Reshaping a nanobody interface on a protein tyrosine phosphatase

This site on a protein tyrosine phosphatase posed a problem of mixed chemistry. A helix displayed tryptophan and leucine beside aspartate and glutamine, while nearby loops offered tyrosines and more acids. A binder had to cover the greasy groups without stranding the polar ones away from water or a partner.

The target sequence was: MMTKVLFVCMGNICRSPSAEGVFRHLVNDAGLGDVVRIDSAGTHAYHIGEAPDARALAAARKRGYDITHCEARQVTAEDFRDFDLILAMDWDNLSAMQQQCPKAYQHKLMLLMRFANEFEEATVPDPYYGGPEGFGKVLDYIEDACQGVLELVRKRATQYQAA

The starting nanobody was: EVQLVESGGGLVQPGGSLTLSCAASGSISSINAMAWYRQAPGKKRELVAGILSNGYADYMDSVKGRFTISRDNAKNSVYLQMNSLRAEDTAVYYCAAYKRPSSLYGESRAYWGQGTLVTVSS

Backbone model:
Amino acid sequence: MMTKVLFVCMGNICRSPSAEGVFRHLVNDAGLGDVVRIDSAGTHAYHIGEAPDARALAAARKRGYDITHCEARQVTAEDFRDFDLILAMDWDNLSAMQQQCPKAYQHKLMLLMRFANEFEEATVPDPYYGGPEGFGKVLDYIEDACQGVLELVRKRATQYQAA
Amino acid sequence: EVQLVESGGGLVQPGGSLTLSCAASGSISSINAMAWYRQAPGKKRELVAGILSNGYADYMDSVKGRFTISRDNAKNSVYLQMNSLRAEDTAVYYCAAYKRPSSLYGESRAYWGQGTLVTVSS
């Protein structure tokens, strides 16, 4: 059984490709690569076709995450149908998706930081106008939350074995 | 600047109910979400429920079916109706408001109330 996870921020060049890279690393490390599909997207079209922000690339590479092949795209109507879990970085991302998302699929939308264990914040800060430390802080939040998402996916895999 | 004033906390028996209220004032036109958090002694603050300006609401799993968040845009107020209260719900409850950033990019600024204590005890 395939679990499909979509990470969403505004432009799909900073936070959401970083989350995709972190989560892909965790999923592969856990041996779950064959049962989890991962992607990222943006709520806006400004950066469609662009690679991740160079600062996001540098911060991810420093921690061993590969996001070099991510290409920005906008969330589509099919994403709400096709993904099982759609994780917003902040309230603005959540609001933009909720406005487009058919009622039948709105239960899939939630804040990524709901899955965090260390950080109390409900949202991942947008590092775009910040200094270099902002991109490291973003990864700290994302790593914490993605561990919680990994736990959810692992439990689903275990439940199928036990059933 | 956003000011948040909470009320409605108190002592209640298990199984009882309380309604928390939070009134927002000041520069409120760009608030896109309001939320209730709680913090029990020795524990991290956790997001209990959040509500968007259009009424879409989200809840932590342990309170679904027992708590209802609602919003009165005319009064710039958010409410948390808490039913079937349990000892584990004992905490200081904080109101939060999230202001949309002034530019296309940027972090929503969070504003916090001072908190109101809810104690669930027999």

The structures were predicted, and every effect described here came from a model's assessment of the interface rather than from measurement. Residues are numbered sequentially along each chain, not by an antibody scheme. Each mutant was made by editing the parent, meaning the best nanobody up to that point.

Computationally, the mutant carrying Y98->R, Y105->R and G106->Y in CDR3 bound far less favorably than the parent. Y98 had rested against target W91, and Y105 had lain among target M10, Y128 and Y129 while hydrogen bonding to H47. G106 had only grazed target D126. The mutant could not be placed reliably. Trading aromatic rings for flexible cations probably cost packing, though the blame could not be divided among the edits.

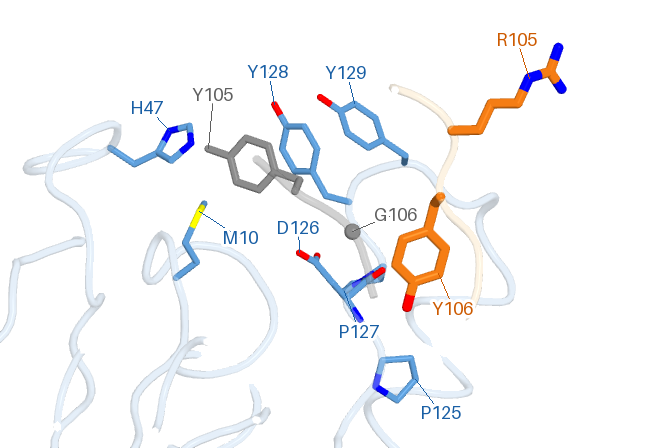
Y105->R and G106->Y are overlaid on the parent's pose, with old side chains gray, new ones orange, and target residues, including M10, H47, D126 and Y128, blue. Each close-up shows one of several predicted models, with close polar atoms joined by dashes; the text goes by what most predictions agree on, which may be fewer bonds.

According to the structural model, Y98->R alone decreased binding. The tyrosine's contact with target W91 gave way to an uncertain binding geometry, suggesting that arginine, although able to stack on tryptophan, was a poor substitute here. The milder loss implied that the other edits had added to the previous mutant's damage.

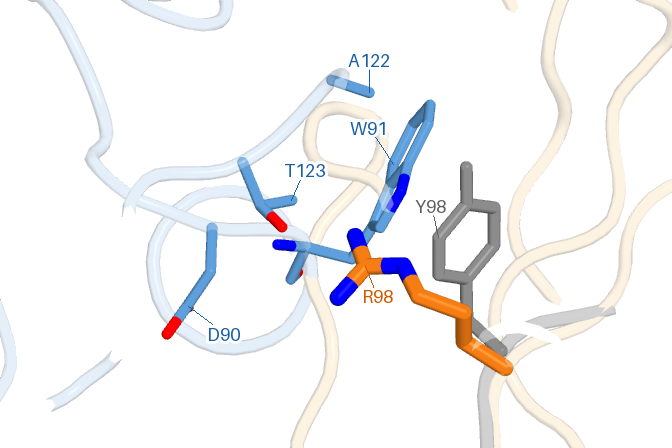
Y98->R is overlaid on the parent's pose near target D90 and W91.

With L52->R in CDR2, predicted binding weakened sharply. The leucine had fitted against target W91 and S95, whereas the arginine mutant found no dependable position. A long, charged side chain was probably hard to accommodate against this part of the helix.

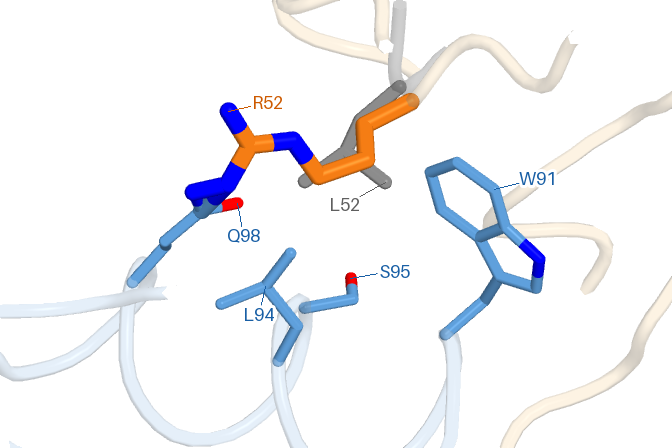
L52->R is shown with target W91, L94, S95 and Q98.

When N32->L, Y56->F and E107->Q were engineered in, the target was predicted to find the nanobody a tighter partner. In CDR1, L32 exchanged a hydrogen bond to target D92 for packing on W91 and D92. In CDR2, F56 stayed against target L94 and Q98, and leaned on Q106 instead of bonding to its backbone. In CDR3, Q107 remained on target P125 and added a hydrogen bond to the D126 backbone.

Framework K44 lost its bond to the backbone of target N117. Better cover for the tryptophan may have outweighed the lost bonds, but this mutant isolated no single edit. It became the parent.

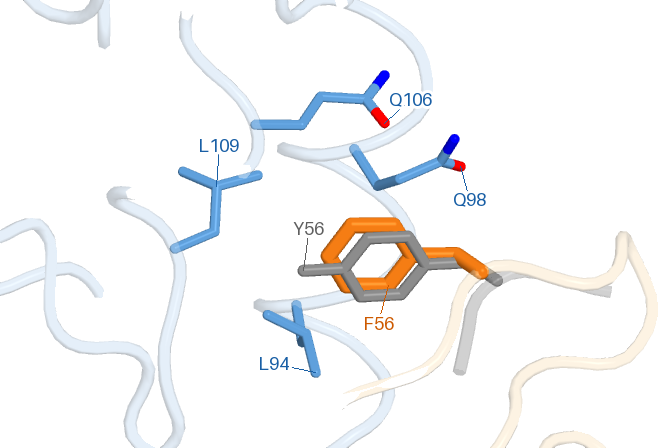
Y56->F is shown with target L94, Q98 and Q106.

The mutant carrying A33->V, N54->D and D58->L was computed to bind less favorably than its parent. V33 still touched target W91, and D54 still hydrogen bonded to target Q98. L58 reached target W91 and L94 but gave up the salt bridge to R114. Packing grew at several other positions, while binder R45 lost its backbone bond to target E120 and F56 left target L94. The added nonpolar contact apparently did not repay these losses.

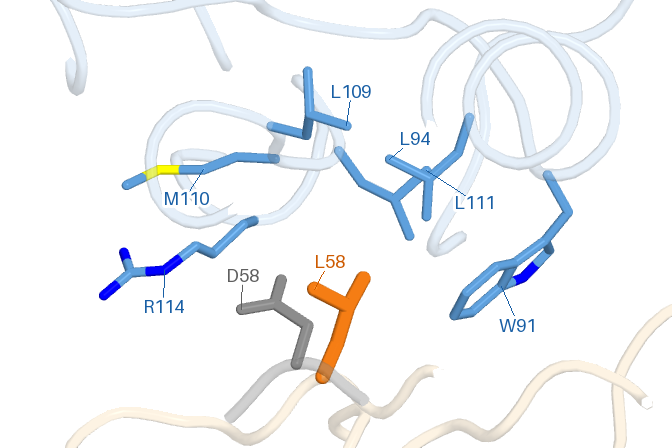
D58->L is shown with target W91, L94 and R114.

The model indicated that L32->M, L52->Y and Y105->F greatly decreased binding. The leucines had covered the helix around target W91, and Y105 had hydrogen bonded to target H47. No trustworthy arrangement emerged for the mutant. Crowding at position 52 and the missing hydroxyl at 105 were both plausible causes.

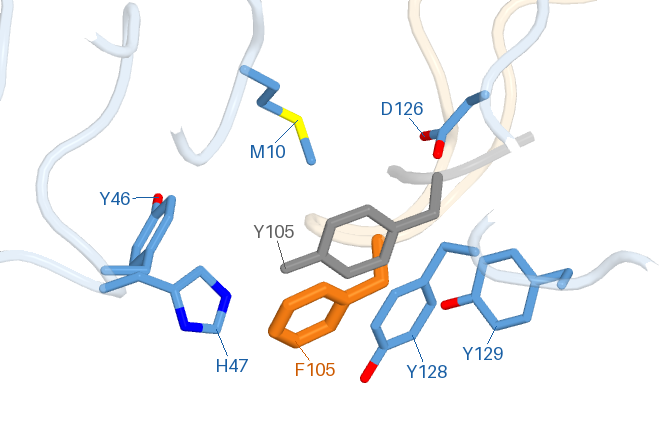
Y105->F is shown with target M10, H47, Y128 and Y129.

With L52->N, D58->Y and Y98->M, modelled binding fell steeply. These edits replaced side chains that had packed on target W91, along with the acid that had paired with target R114. The new contacts were too uncertain to read, so any of the edits could have been responsible.

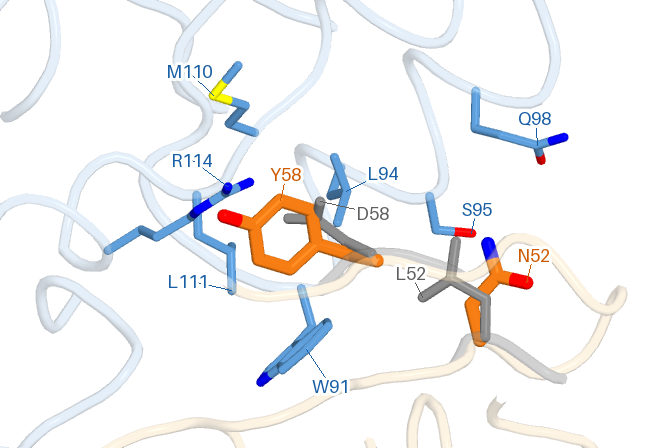
L52->N and D58->Y are overlaid on the parent's pose near target W91, S95 and R114.

Introducing L52->W alone made the nanobody a far looser partner in the prediction. Leucine had sat against target W91 and S95, but the tryptophan mutant had no convincing fit. Since both a large cation and a large aromatic had failed here, size and shape probably mattered more than hydrophobicity alone.

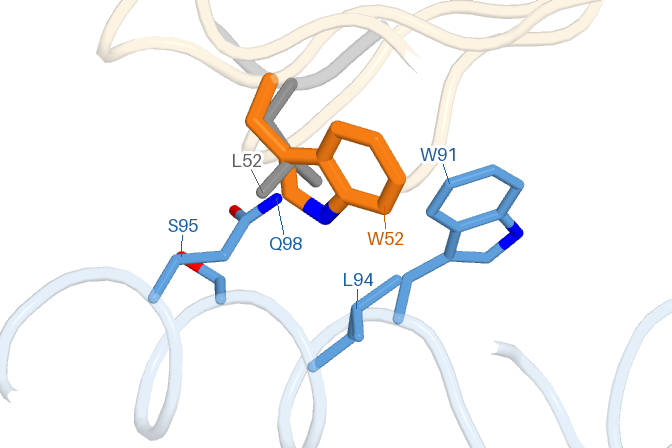
L52->W is shown with target W91, L94, S95 and Q98.

Computationally, the mutant carrying A110->E in CDR3 bound comparably to the parent. Alanine had made no lasting contact, and glutamate merely brushed target E121 and T123. The new charge probably stayed mostly in water, and the parent was retained.

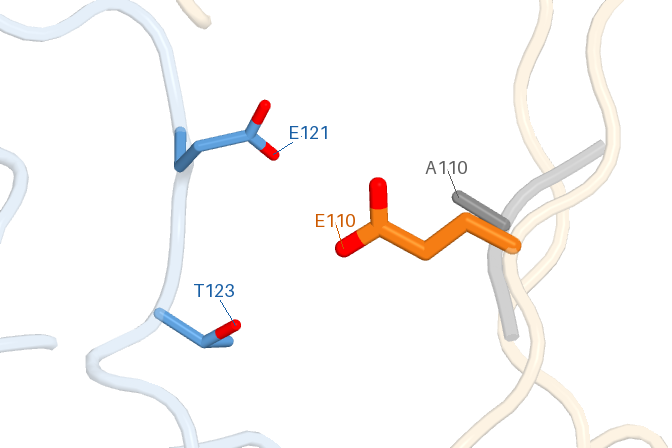
A110->E is shown with target E121 and T123.

In the model, L32->R, L104->M and Q107->L together reduced binding severely. L32 had covered target W91 and D92, L104 had nestled against target M10 and Y46, and Q107 had bonded to the backbone of target D126. The mutant's placement was unresolved. Arginine may have suited the tryptophan poorly despite the neighboring acid, and a leucine side chain could not supply glutamine's hydrogen bond, but neither cause was isolated.

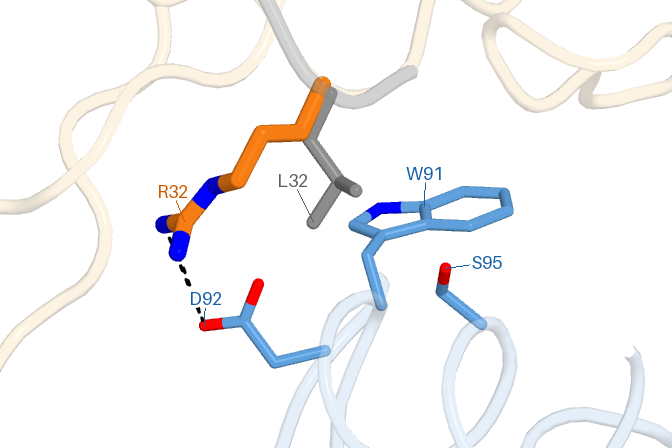
L32->R is shown with target W91, D92 and S95.

With S53->P in CDR2, predicted binding improved greatly. Neither serine nor proline made a persistent contact, but binder L32 gained packing on target S95, and framework L47 on target W91. Proline restricts the backbone and may have held the loop in a useful shape, although the contacts alone did not explain so large a gain. This mutant became the parent.

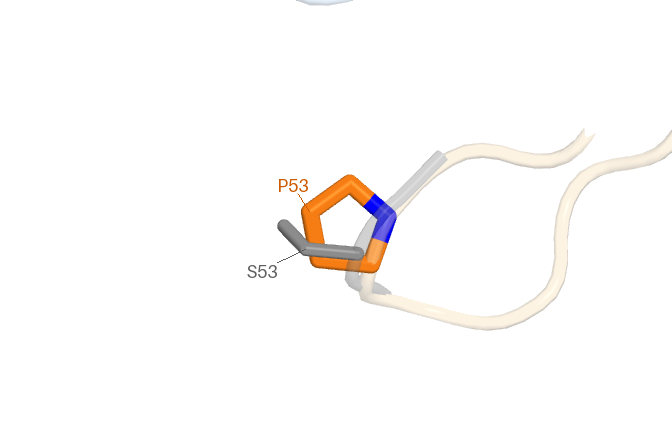
S53->P is shown with no target residue near enough to draw.

Given Q107->E, a return to the starting residue, the target was expected to find the nanobody an essentially unchanged partner. Glutamine had lain against target P125 and D126 and bonded to the latter's backbone, while glutamate only skimmed P125. Those contacts therefore seemed to be worth little. The parent kept Q107.

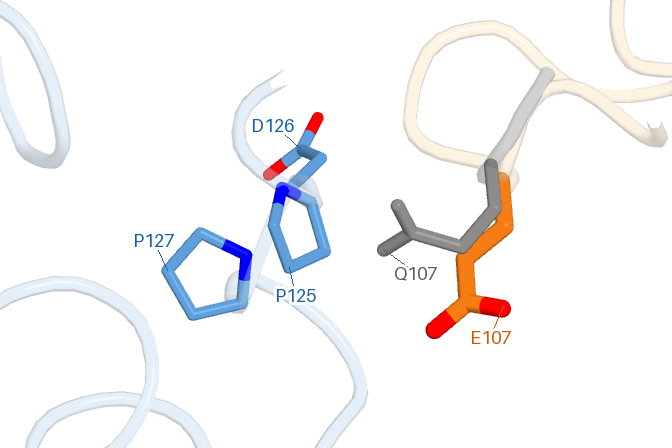
Q107->E is shown with target P125, D126 and P127.

The mutant carrying S103->E in CDR3 was computed to bind much less favorably than the parent. Serine had made only glancing contact with target Y129, yet with glutamate the model could not settle on a complex. The larger, charged side chain may have been crowded, or repelled by nearby target D90. A lightly contacting position was thus not necessarily free to change.

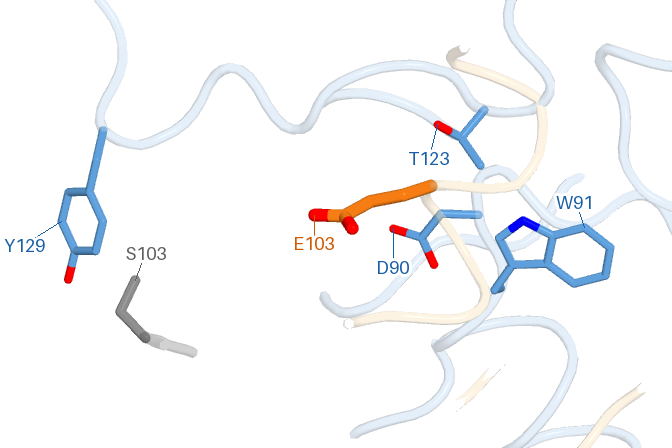
S103->E is overlaid on the parent's pose near target D90, W91, T123 and Y129.

According to the structural model, F56->T greatly decreased binding. The phenyl ring had spanned target L94, Q98 and Q106, and without it the nanobody's orientation became doubtful. Threonine was probably too short to cover a patch that both tyrosine and phenylalanine had reached.

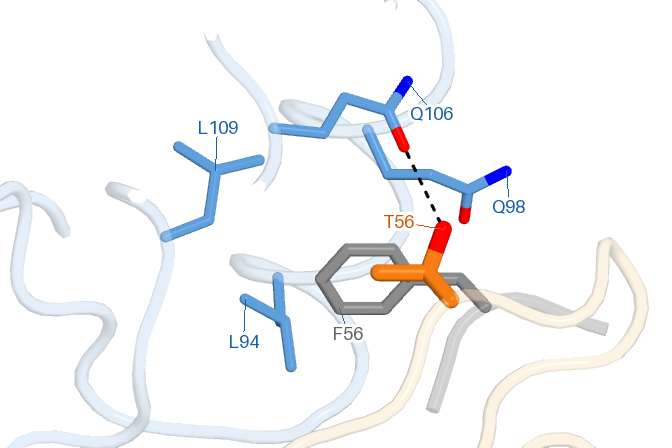
F56->T is shown with target L94, Q98 and Q106.

With Q107->Y, modelled binding weakened. Tyrosine gave up glutamine's packing on target P125 and D126 and its backbone hydrogen bond, keeping only a faint touch on D126. Glutamate had shed much the same contacts without penalty, so the ring's bulk was the likelier problem.

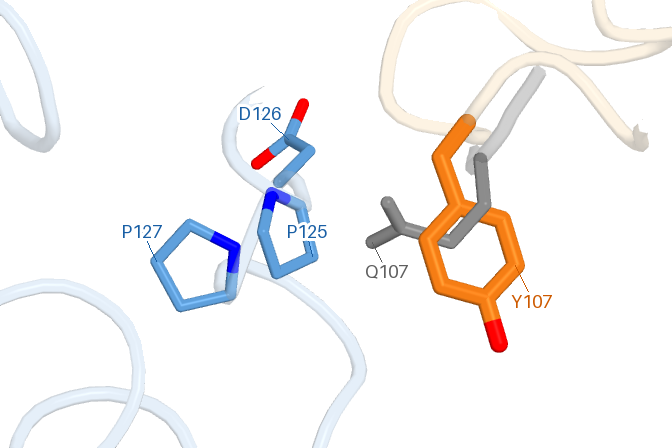
Q107->Y is shown with target P125, D126 and P127.

When A110->E was introduced again, now alongside P53, the nanobody was predicted to be a tighter partner. Alanine had lacked any regular contact, and glutamate only just reached target W91. Elsewhere, binder Y98 gained a hydrogen bond to target D92, while Q107 lost its packing on target P125 and D126. The benefit may have come indirectly, through a shift in CDR3. An edit that had been neutral in one background thus helped in another, and this mutant became the parent.

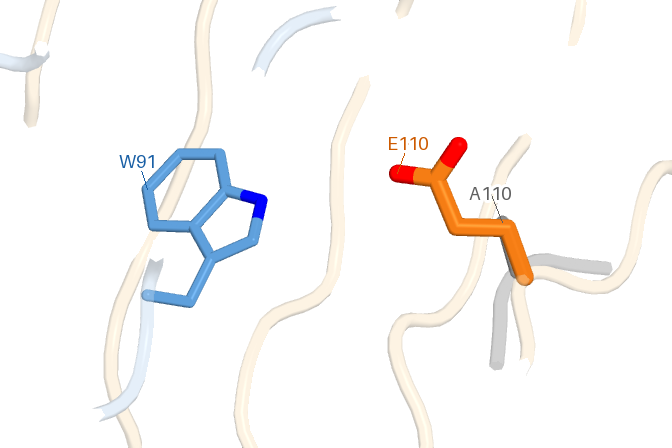
A110->E is shown with target W91.

Computationally, the mutant carrying the reversion L32->N bound less favorably than the parent. Asparagine recovered its hydrogen bond to target D92 but surrendered leucine's packing on W91, D92 and S95. Binder S108 replaced Y98 as another partner of that aspartate, and Q107 settled back against target P125 and D126. Nonpolar cover seemed more valuable at position 32 than a hydrogen bond, which must compete with water.

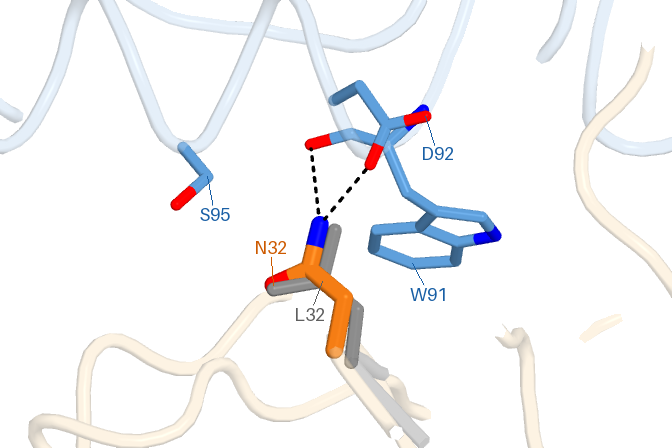
L32->N is shown with target W91, D92 and S95.

The model indicated that G50->H, N54->G and Y105->I sharply decreased binding. Where glycine had scarcely met target W91, H50 pressed against W91 and L94. However, G54 lost the hydrogen bond to target Q98, and I105 kept none of tyrosine's contacts with target M10, H47, Y128 and Y129. Binder L47 and Y98 also lost their bonds to target R114 and D92, respectively, and F56 left target L94. Vacating the tyrosine's site was probably costly, though the edits were not separated.

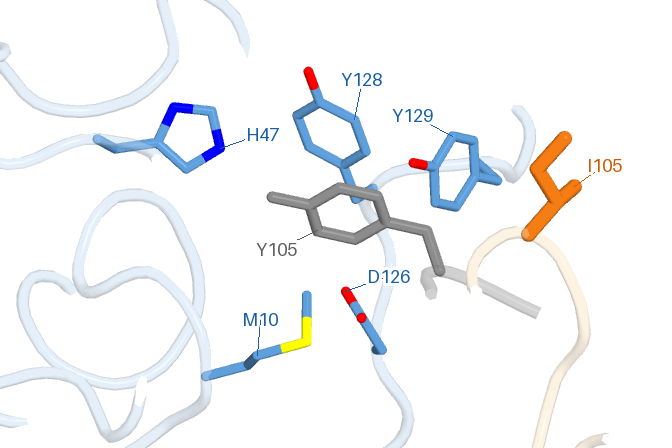
Y105->I is shown with target M10, H47, Y128 and Y129.

The best nanobody overall carried N32->L, S53->P, Y56->F, E107->Q and A110->E. It was predicted to bind far better than the starting one, with a confidently modelled interface.

Its sequence was: EVQLVESGGGLVQPGGSLTLSCAASGSISSILAMAWYRQAPGKKRELVAGILPNGFADYMDSVKGRFTISRDNAKNSVYLQMNSLRAEDTAVYYCAAYKRPSSLYGQSREYWGQGTLVTVSS

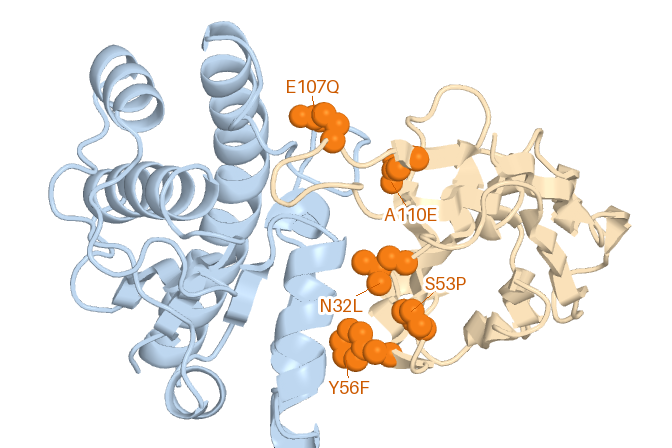
The final complex is shown with the target pale blue, the nanobody pale orange, and side chains that differ from the start as orange spheres.

The predictions favored close-fitting cover for the target helix from W91 to Q98. On the binder, that meant leucines at 32, 47 and 52 and aromatic rings at 56 and 98. A second patch paired binder L104 and Y105 with the target loops bearing M10, Y46, H47, Y128 and Y129. Polar links accompanied this packing, with binder D58 and R100 forming salt bridges to target R114 and D92, and binder N54 hydrogen bonding to target Q98. Proline at 53, and then glutamate at 110, were favored despite making little direct contact.

The predictions argued against large residues at binder position 52, asparagine at 32, threonine at 56, arginine at 98, glutamate at 103 and tyrosine at 107. They also favored keeping D58 and Y105, although these were only ever replaced alongside other edits.